Interviewer: The target, a RidA family protein from Alphaproteobacteria, is: MHRKIRPAELRTNPNYSHGIEVAPGNRFLAVAGQTGQRPDGSVPDGIAAQADLAWANVLTVLRETGMGPEHIVHYTSYIVSGVDTGPYDEARLRHLGAARPASTKIIVAGLARPELLCEVQAFAAAPVGTEEPVV

The starting nanobody, numbered sequentially along its chain, is: EVQLVESGGGLVQAGGFLRLSCELRGSTFKYYFVAWFRQAPGKEREFVAGMDVDAFYAEFVKGRFTISRDNAKSTVYLQMSSLKPEDTAIYFCARFVTDGDVDDPENYDYWGRGTQVTVSS

Predicted complex (target, then binder):
Amino acid sequence: MHRKIRPAELRTNPNYSHGIEVAPGNRFLAVAGQTGQRPDGSVPDGIAAQADLAWANVLTVLRETGMGPEHIVHYTSYIVSGVDTGPYDEARLRHLGAARPASTKIIVAGLARPELLCEVQAFAAAPVGTEEPVV
Amino acid sequence: EVQLVESGGGLVQAGGFLRLSCELRGSTFKYYFVAWFRQAPGKEREFVAGMDVDAFYAEFVKGRFTISRDNAKSTVYLQMSSLKPEDTAIYFCARFVTDGDVDDPENYDYWGRGTQVTVSS
Repeated sequence: MHRKIRPAELRTNPNYSHGIEVAPGNRFLAVAGQTGQRPDGSVPDGIAAQADLAWANVLTVLRETGMGPEHIVHYTSYIVSGVDTGPYDEARLRHLGAARPASTKIIVAGLARPELLCEVQAFAAAPVGTEEPVV
Repeated sequence: EVQLVESGGGLVQAGGFLRLSCELRGSTFKYYFVAWFRQAPGKEREFVAGMDVDAFYAEFVKGRFTISRDNAKSTVYLQMSSLKPEDTAIYFCARFVTDGDVDDPENYDYWGRGTQVTVSS
């Protein structure tokens, strides 16, 4: 779908692509930062549960526009300093499935609420609909 | 509880073939990068090949080895062809855990016990 860019002269990491190229004819979706919040605003204990929810929330936003993880172009992970990143990475891989978008991971001092341990923002793209013009 | 179990090693003549298997038990296998390393006597472990959704190969084995996976069996395979005496080593599989280099053994959290491959001249 989108073209993965992995130059041979850069170090290769299997968890992401160095770039994702989007051709003309795509619609774009910006996904606001999602945290491990439940619909009622509560936040589960621990990075594993929060990461699972944050990624599930990203996918929920994608679904509203008929998109899935394969349409993600780039995402940024924000993880609070001192948090074990392993369970976060497990949740990310599980939700991304086969998708390997471009990625940035940042360790931060904190997020907007002190109980939040991670946050994910993303950009996605998908071809505009297949409907033919009625002429 | 996570285990990586290698099999398929053995003694083979130069120019021969072997298929190694690595089964991941006790954890979700799908989409994890699993790699093969090898260690000859007196040498350090070196990356051979690894795969999640894409395959990655060390330069010295390109064209001779092929990695594949079967998610239904939670198994990664290393098909080894045109074997040389220099390929004699213990072959280990390992699960990748970080955004670091795939050829650095310290970036792997679980290791198998290894399977011996011996290539005679």

Where is the site?

Designer: It spans the target's loop from R11 to S17, nearby K4 and R6, a helical stretch around D89 to L93, and G97, A98, R100 and K105. Every structure and binding effect here is computed, not measured.

Interviewer: The first variant carries D52N in CDR2 and V97A in CDR3. How does it fare?

Designer: It comes out ahead in the prediction and becomes the template, the best design so far. Binder position 52 trades a salt bridge with target R100 for a hydrogen bond to the target's P14 backbone. Binder V97 only grazed target D89, and alanine makes no lasting contact. Neither replacement can be credited alone.

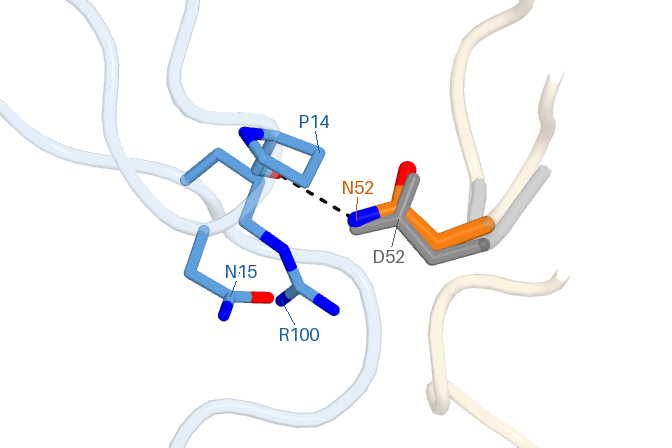
D52N beside target P14, N15 and R100, with the old side chain gray, the new one orange and target residues blue. Here and below, any dashes link polar atoms that lie close in one sampled model; the text follows the consensus of the predictions, so the two can differ.

Interviewer: What about N52G with D101T in CDR3?

Designer: The predicted effect is neutral, so the template stays. Glycine loses the bond to target P14, while threonine replaces a salt bridge to target R11 with a hydrogen bond. Neither original interaction seems indispensable here.

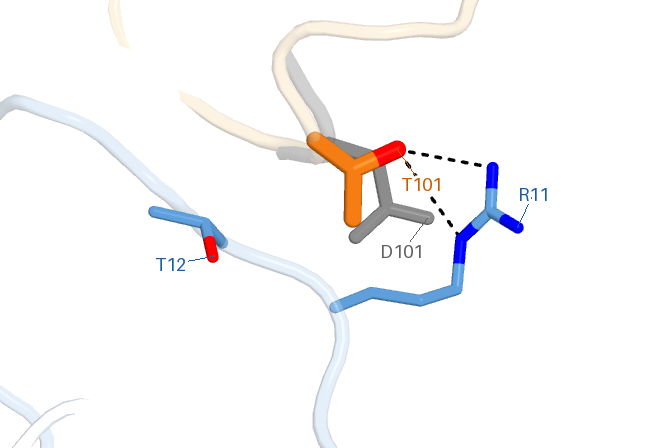
D101T with target R11 and T12.

Interviewer: And Y31V in CDR1, with F56Y, D99S and G100F?

Designer: That ranks far worse, with no reliable binding arrangement. In the template, binder Y31 rests against target G97 and A98, and binder D99 forms salt bridges with target R92 and K105. Losing either could matter.

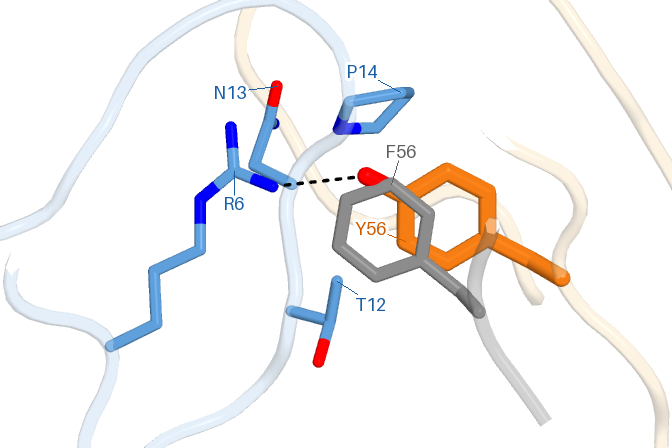
F56Y with target R6, T12, N13 and P14.

Interviewer: What do D54W, F56S and A97V do?

Designer: They give a better predicted binder, the new template. Binder position 54 gives up salt bridges to target K4 and R6, but tryptophan's broad ring lies against both, plus P14 and R100. Serine drops the old phenylalanine's contacts. Restored valine now meets target D89, E90 and L93, with a backbone hydrogen bond to R92. The added packing may outweigh the losses.

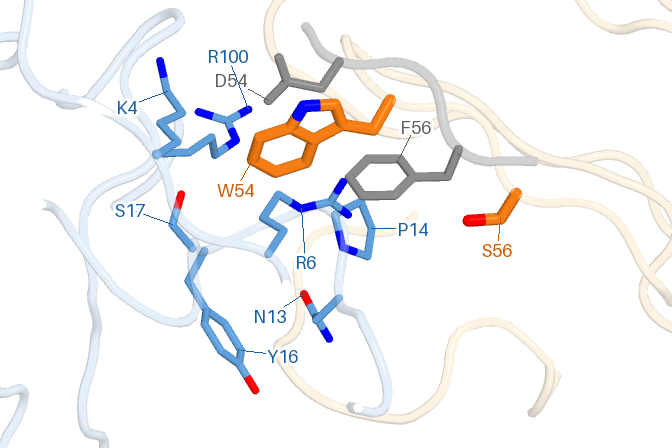
D54W and F56S near target K4, R6, P14 and R100.

Interviewer: How about Y32H and R95H?

Designer: The predicted effect is strongly negative, and the model cannot place the binder with confidence. Binder Y32 hydrogen-bonded to target E90 and leaned on L93, whereas binder R95 only brushed E90. The shorter histidine may not do the tyrosine's job, but either replacement could be responsible.

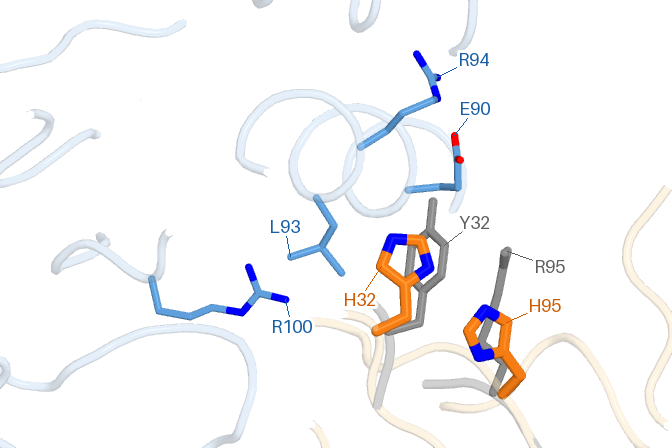
Y32H and R95H laid onto the template's pose, near target E90, L93 and R94.

Interviewer: Take Y31M, F96L, T98L and V102L.

Designer: This variant falls far behind in the prediction. Methionine meets target E90 and L93 in place of the tyrosine's G97, A98 and R100. Binder L98 also lies against that helix, and binder Y32 loses its bond to E90. Binder L96 and L102 retain contact with target P14. Crowding at the helix is a possible cause.

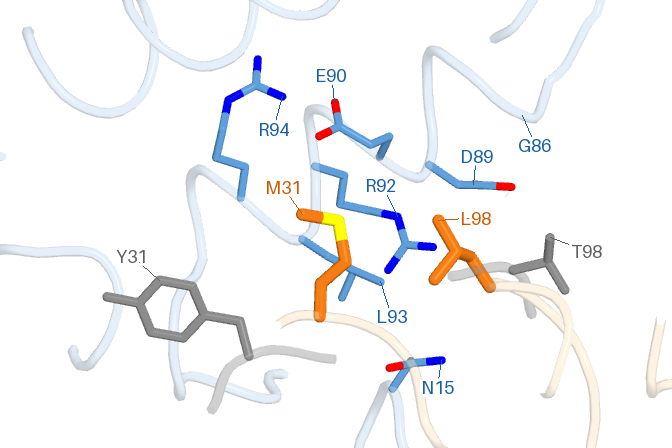
T98L and Y31M near target N15, D89, E90 and L93.

Interviewer: What happens with Y32F, F96L, T98D and D99R?

Designer: It ranks far worse and has no trustworthy pose. Arginine puts a positive charge where binder D99 paired with target R92 and K105, and the new aspartate may sit near the target's acidic D89. Repulsion is plausible, though unproven.

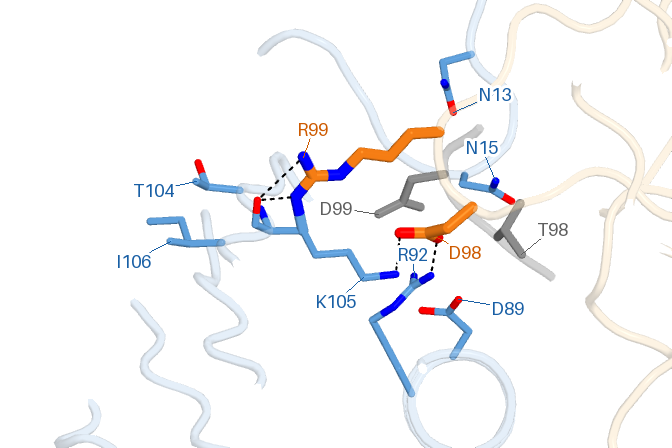
D99R and T98D near target D89, R92 and K105.

Interviewer: And Y32D, W54Q, R95S and D103Q?

Designer: A much poorer predicted binder results, with its placement unresolved. The binder loses aromatic rings at 32 and 54, and D103's salt bridge to target R11. Aspartate at 32 might also repel target E90.

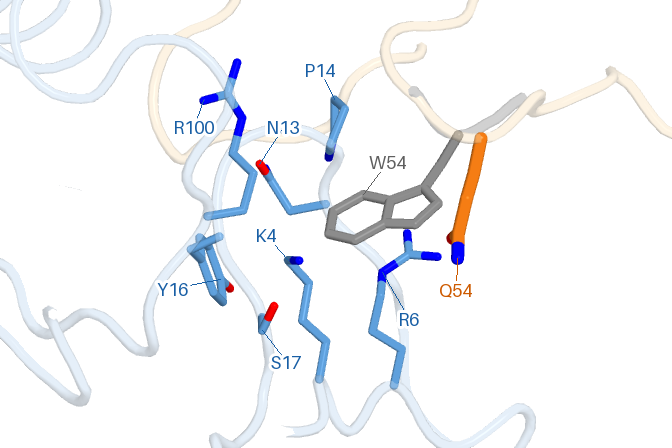
W54Q laid onto the template's pose, near target K4, R6, P14 and R100.

Interviewer: What of Y31T, W54Y, T98H and G100L?

Designer: They come out far behind in the prediction. Tyrosine at 54 keeps only target R6 from the tryptophan's contacts, and threonine trades target A98 for L93. The backbone hydrogen bonds to target N13 and N15 survive, so the contacts hardly explain such a drop.

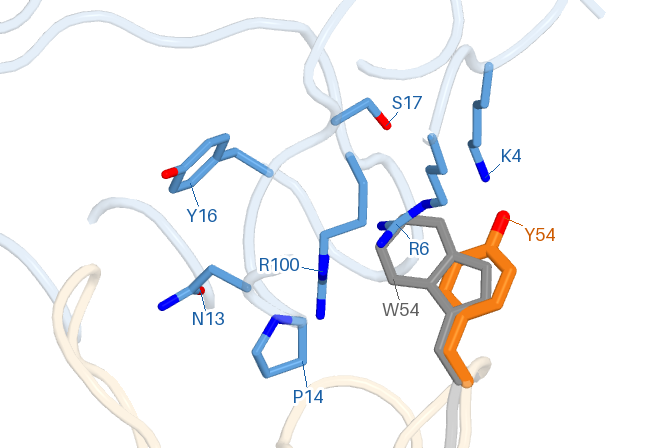
W54Y near target K4, R6, P14 and R100.

Interviewer: How do Y32F, W54D and T98S compare?

Designer: They rank level with the template, which stays. Phenylalanine lacks the hydroxyl that bonded to target E90 but lies against E90 and L93. Serine preserves the backbone bond to target N15. Aspartate only skims target R6, so the tryptophan appears dispensable in this combination.

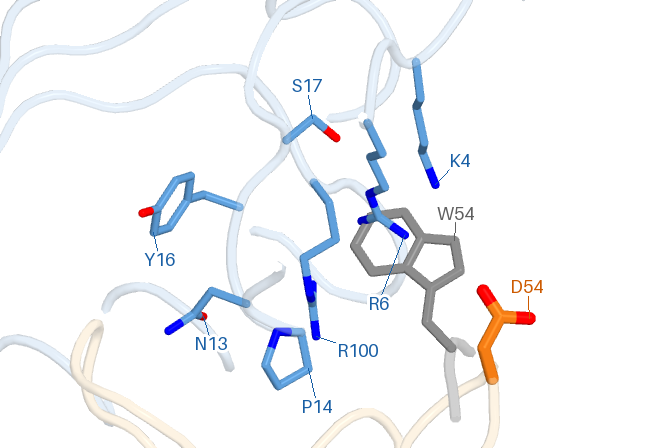
W54D near target K4, R6, P14 and R100.

Interviewer: And W54D with T98G?

Designer: Here the predicted effect is strongly negative. Glycine keeps the backbone bond to target N15, but aspartate makes no lasting contact, and binder N52 lets go of target P14. CDR2's hold seems to loosen. Since the previous variant tolerated W54D, context evidently matters.

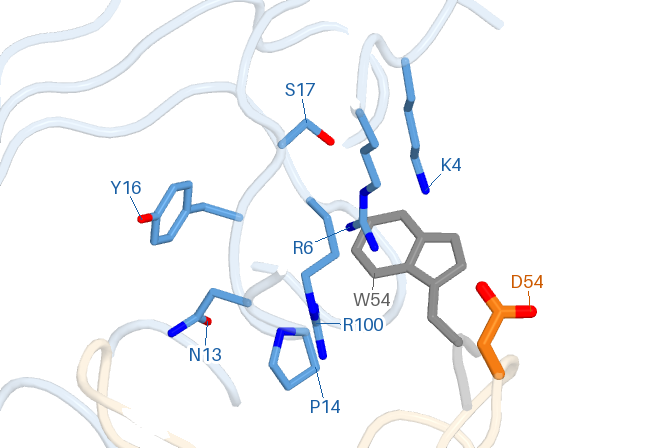
W54D with target K4, R6, P14 and R100 around it.

Interviewer: What about Y32R, N52V, D101S and D103E?

Designer: The variant ranks far worse, without a dependable pose. Valine's side chain cannot hydrogen-bond to target P14, serine cannot form a salt bridge with target R11, and arginine replaces a ring that lay against target L93. Their separate effects are unknown.

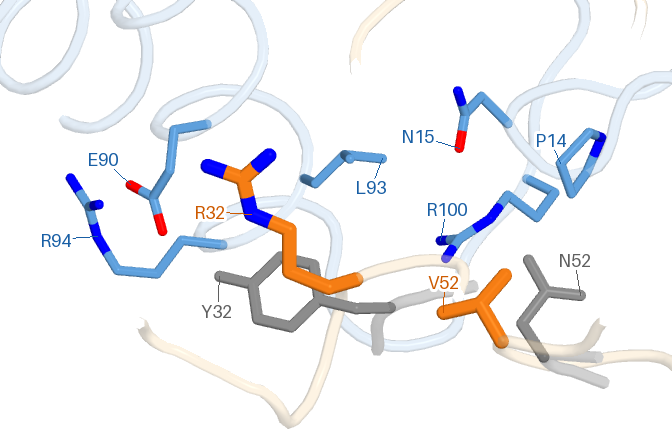
N52V and Y32R near target P14, E90 and L93.

Interviewer: Consider Y32F, F96H, G100T and D101Q.

Designer: That is a poorer predicted binder. Binder F96 sat against target P14 and N15, which histidine only brushes. Glutamine hydrogen-bonds to target R11 without the charge pairing, while binder F32 still meets the helix and T100 keeps the backbone bond to target N13. Looser packing at 96 may contribute.

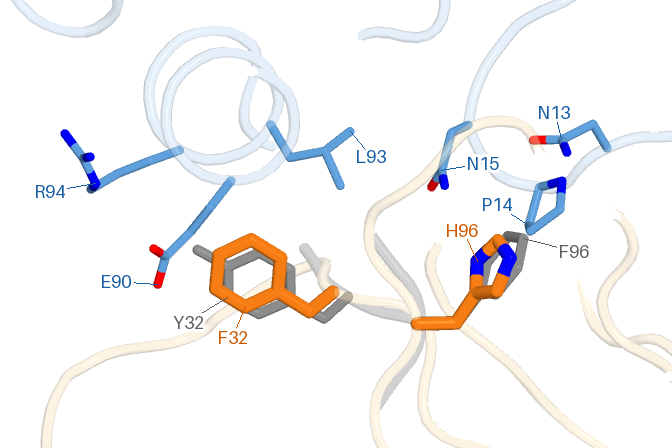
Y32F and F96H near target P14, N15, E90 and L93.

Interviewer: What do Y32V, W54L and D99N give?

Designer: They land far behind in the prediction, with no convincing placement. Asparagine resembles aspartate in shape but lacks the charge that paired with target R92 and K105. The rings at binder positions 32 and 54 also go, so the cause is uncertain.

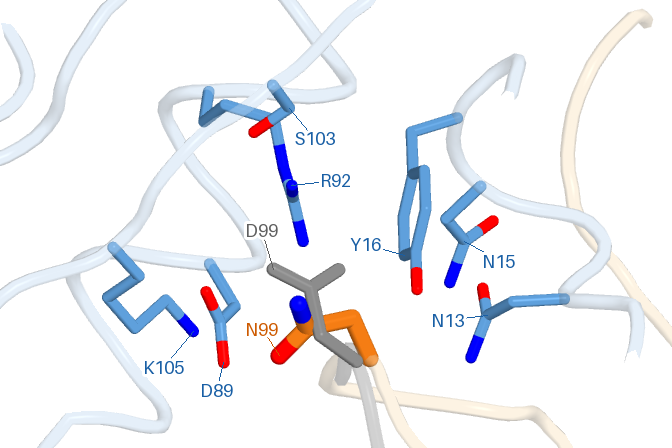
D99N laid onto the template's pose, near target D89, R92 and K105.

Interviewer: And F96G with D101T?

Designer: The predicted effect is heavily negative, and the pose is in doubt. D101T was tolerated in an earlier combination, so suspicion falls on glycine. It removes the side chain lying against target P14 and N15 and may make CDR3 too flexible.

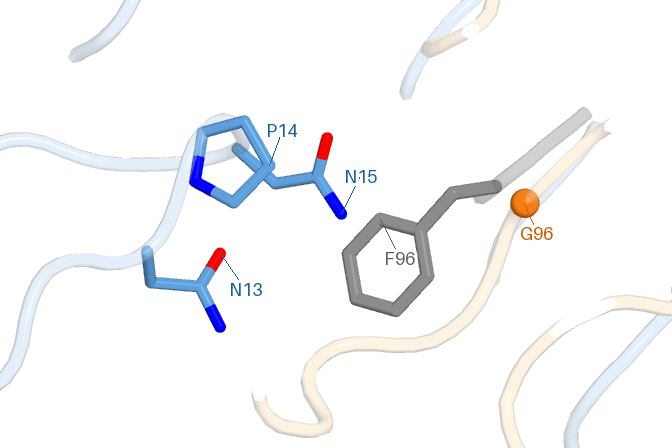
F96G with target N13, P14 and N15.

Interviewer: How about V53T, S56Y, F96L and T98G?

Designer: This variant comes out ahead in the prediction and becomes the template. Where serine had no lasting contact, tyrosine lies along target T12, N13 and P14 and hydrogen-bonds to R6, T12 and the N13 backbone. Binder L96 and G98 make backbone bonds to target N15, while position 53 stays out of contact. The tyrosine is the likeliest contributor, though it is not isolated, and F56Y appeared in a variant that ranked far worse.

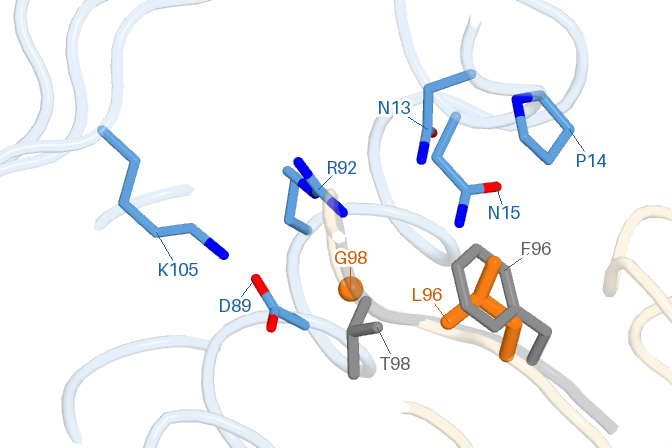
T98G and F96L near target N13, P14 and N15.

Interviewer: What about L96D, D99T and G100N?

Designer: It ranks far worse, and no credible pose emerges. Threonine cannot keep binder D99's salt bridges to target R92 and K105. Aspartate introduces charge at a hydrophobic position, and asparagine may constrain the backbone that bonded to target N13.

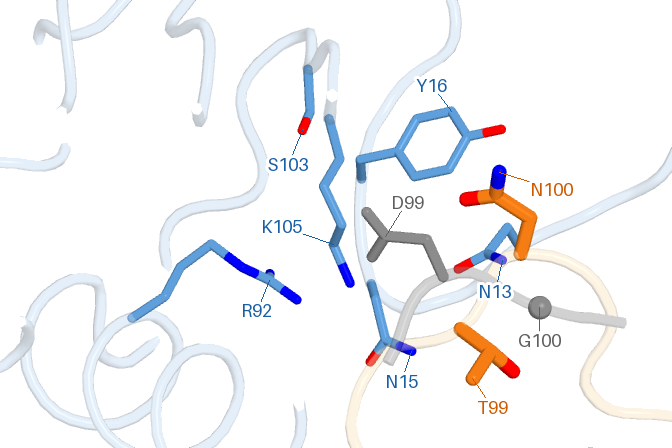
D99T and G100N near target N13, R92 and K105.

Interviewer: Which design is best overall?

Designer: The template carrying D52N, V53T, D54W, F56Y, F96L and T98G relative to the start. It is a far better predicted binder than the starting nanobody, with a moderately confident interface.

Its sequence is: EVQLVESGGGLVQAGGFLRLSCELRGSTFKYYFVAWFRQAPGKEREFVAGMNTWAYYAEFVKGRFTISRDNAKSTVYLQMSSLKPEDTAIYFCARLVGDGDVDDPENYDYWGRGTQVTVSS

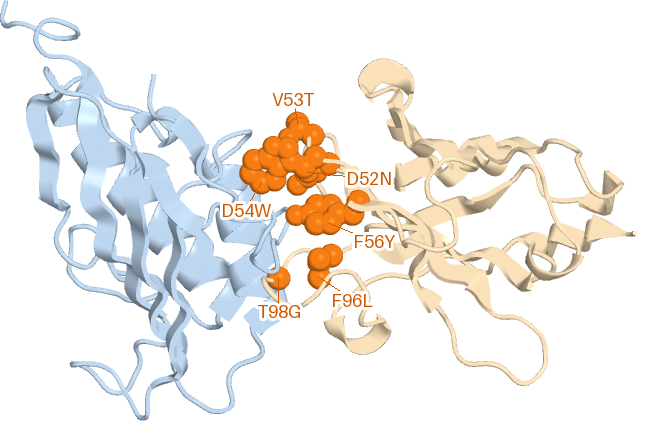
The final complex, target pale blue and binder pale orange, with side chains that differ from the start as orange spheres.

Interviewer: What does this target want from a binder?

Designer: The predictions favor enclosing the target loop around P14. In CDR2, that means asparagine at 52 for a hydrogen bond, tyrosine at 56 for packing and polar contacts, and tryptophan at 54, although context can make that ring dispensable. In CDR3, they favor phenylalanine or leucine at 96, small residues at 98 and 100 with backbone bonds to target N15 and N13, and aspartate or threonine at 101 facing target R11.

Toward the target's helix and the loop after it, they favor binder Y31, tyrosine or phenylalanine at 32, and V97. Binder D99 supplies the negative charge for target R92 and K105.

Avoid removing that charge, replacing Y31, adding bulk at 98 or 100, or putting glycine or polar residues at 96. Each such variant ranks worse, but always with other replacements present, so these cautions are inferences.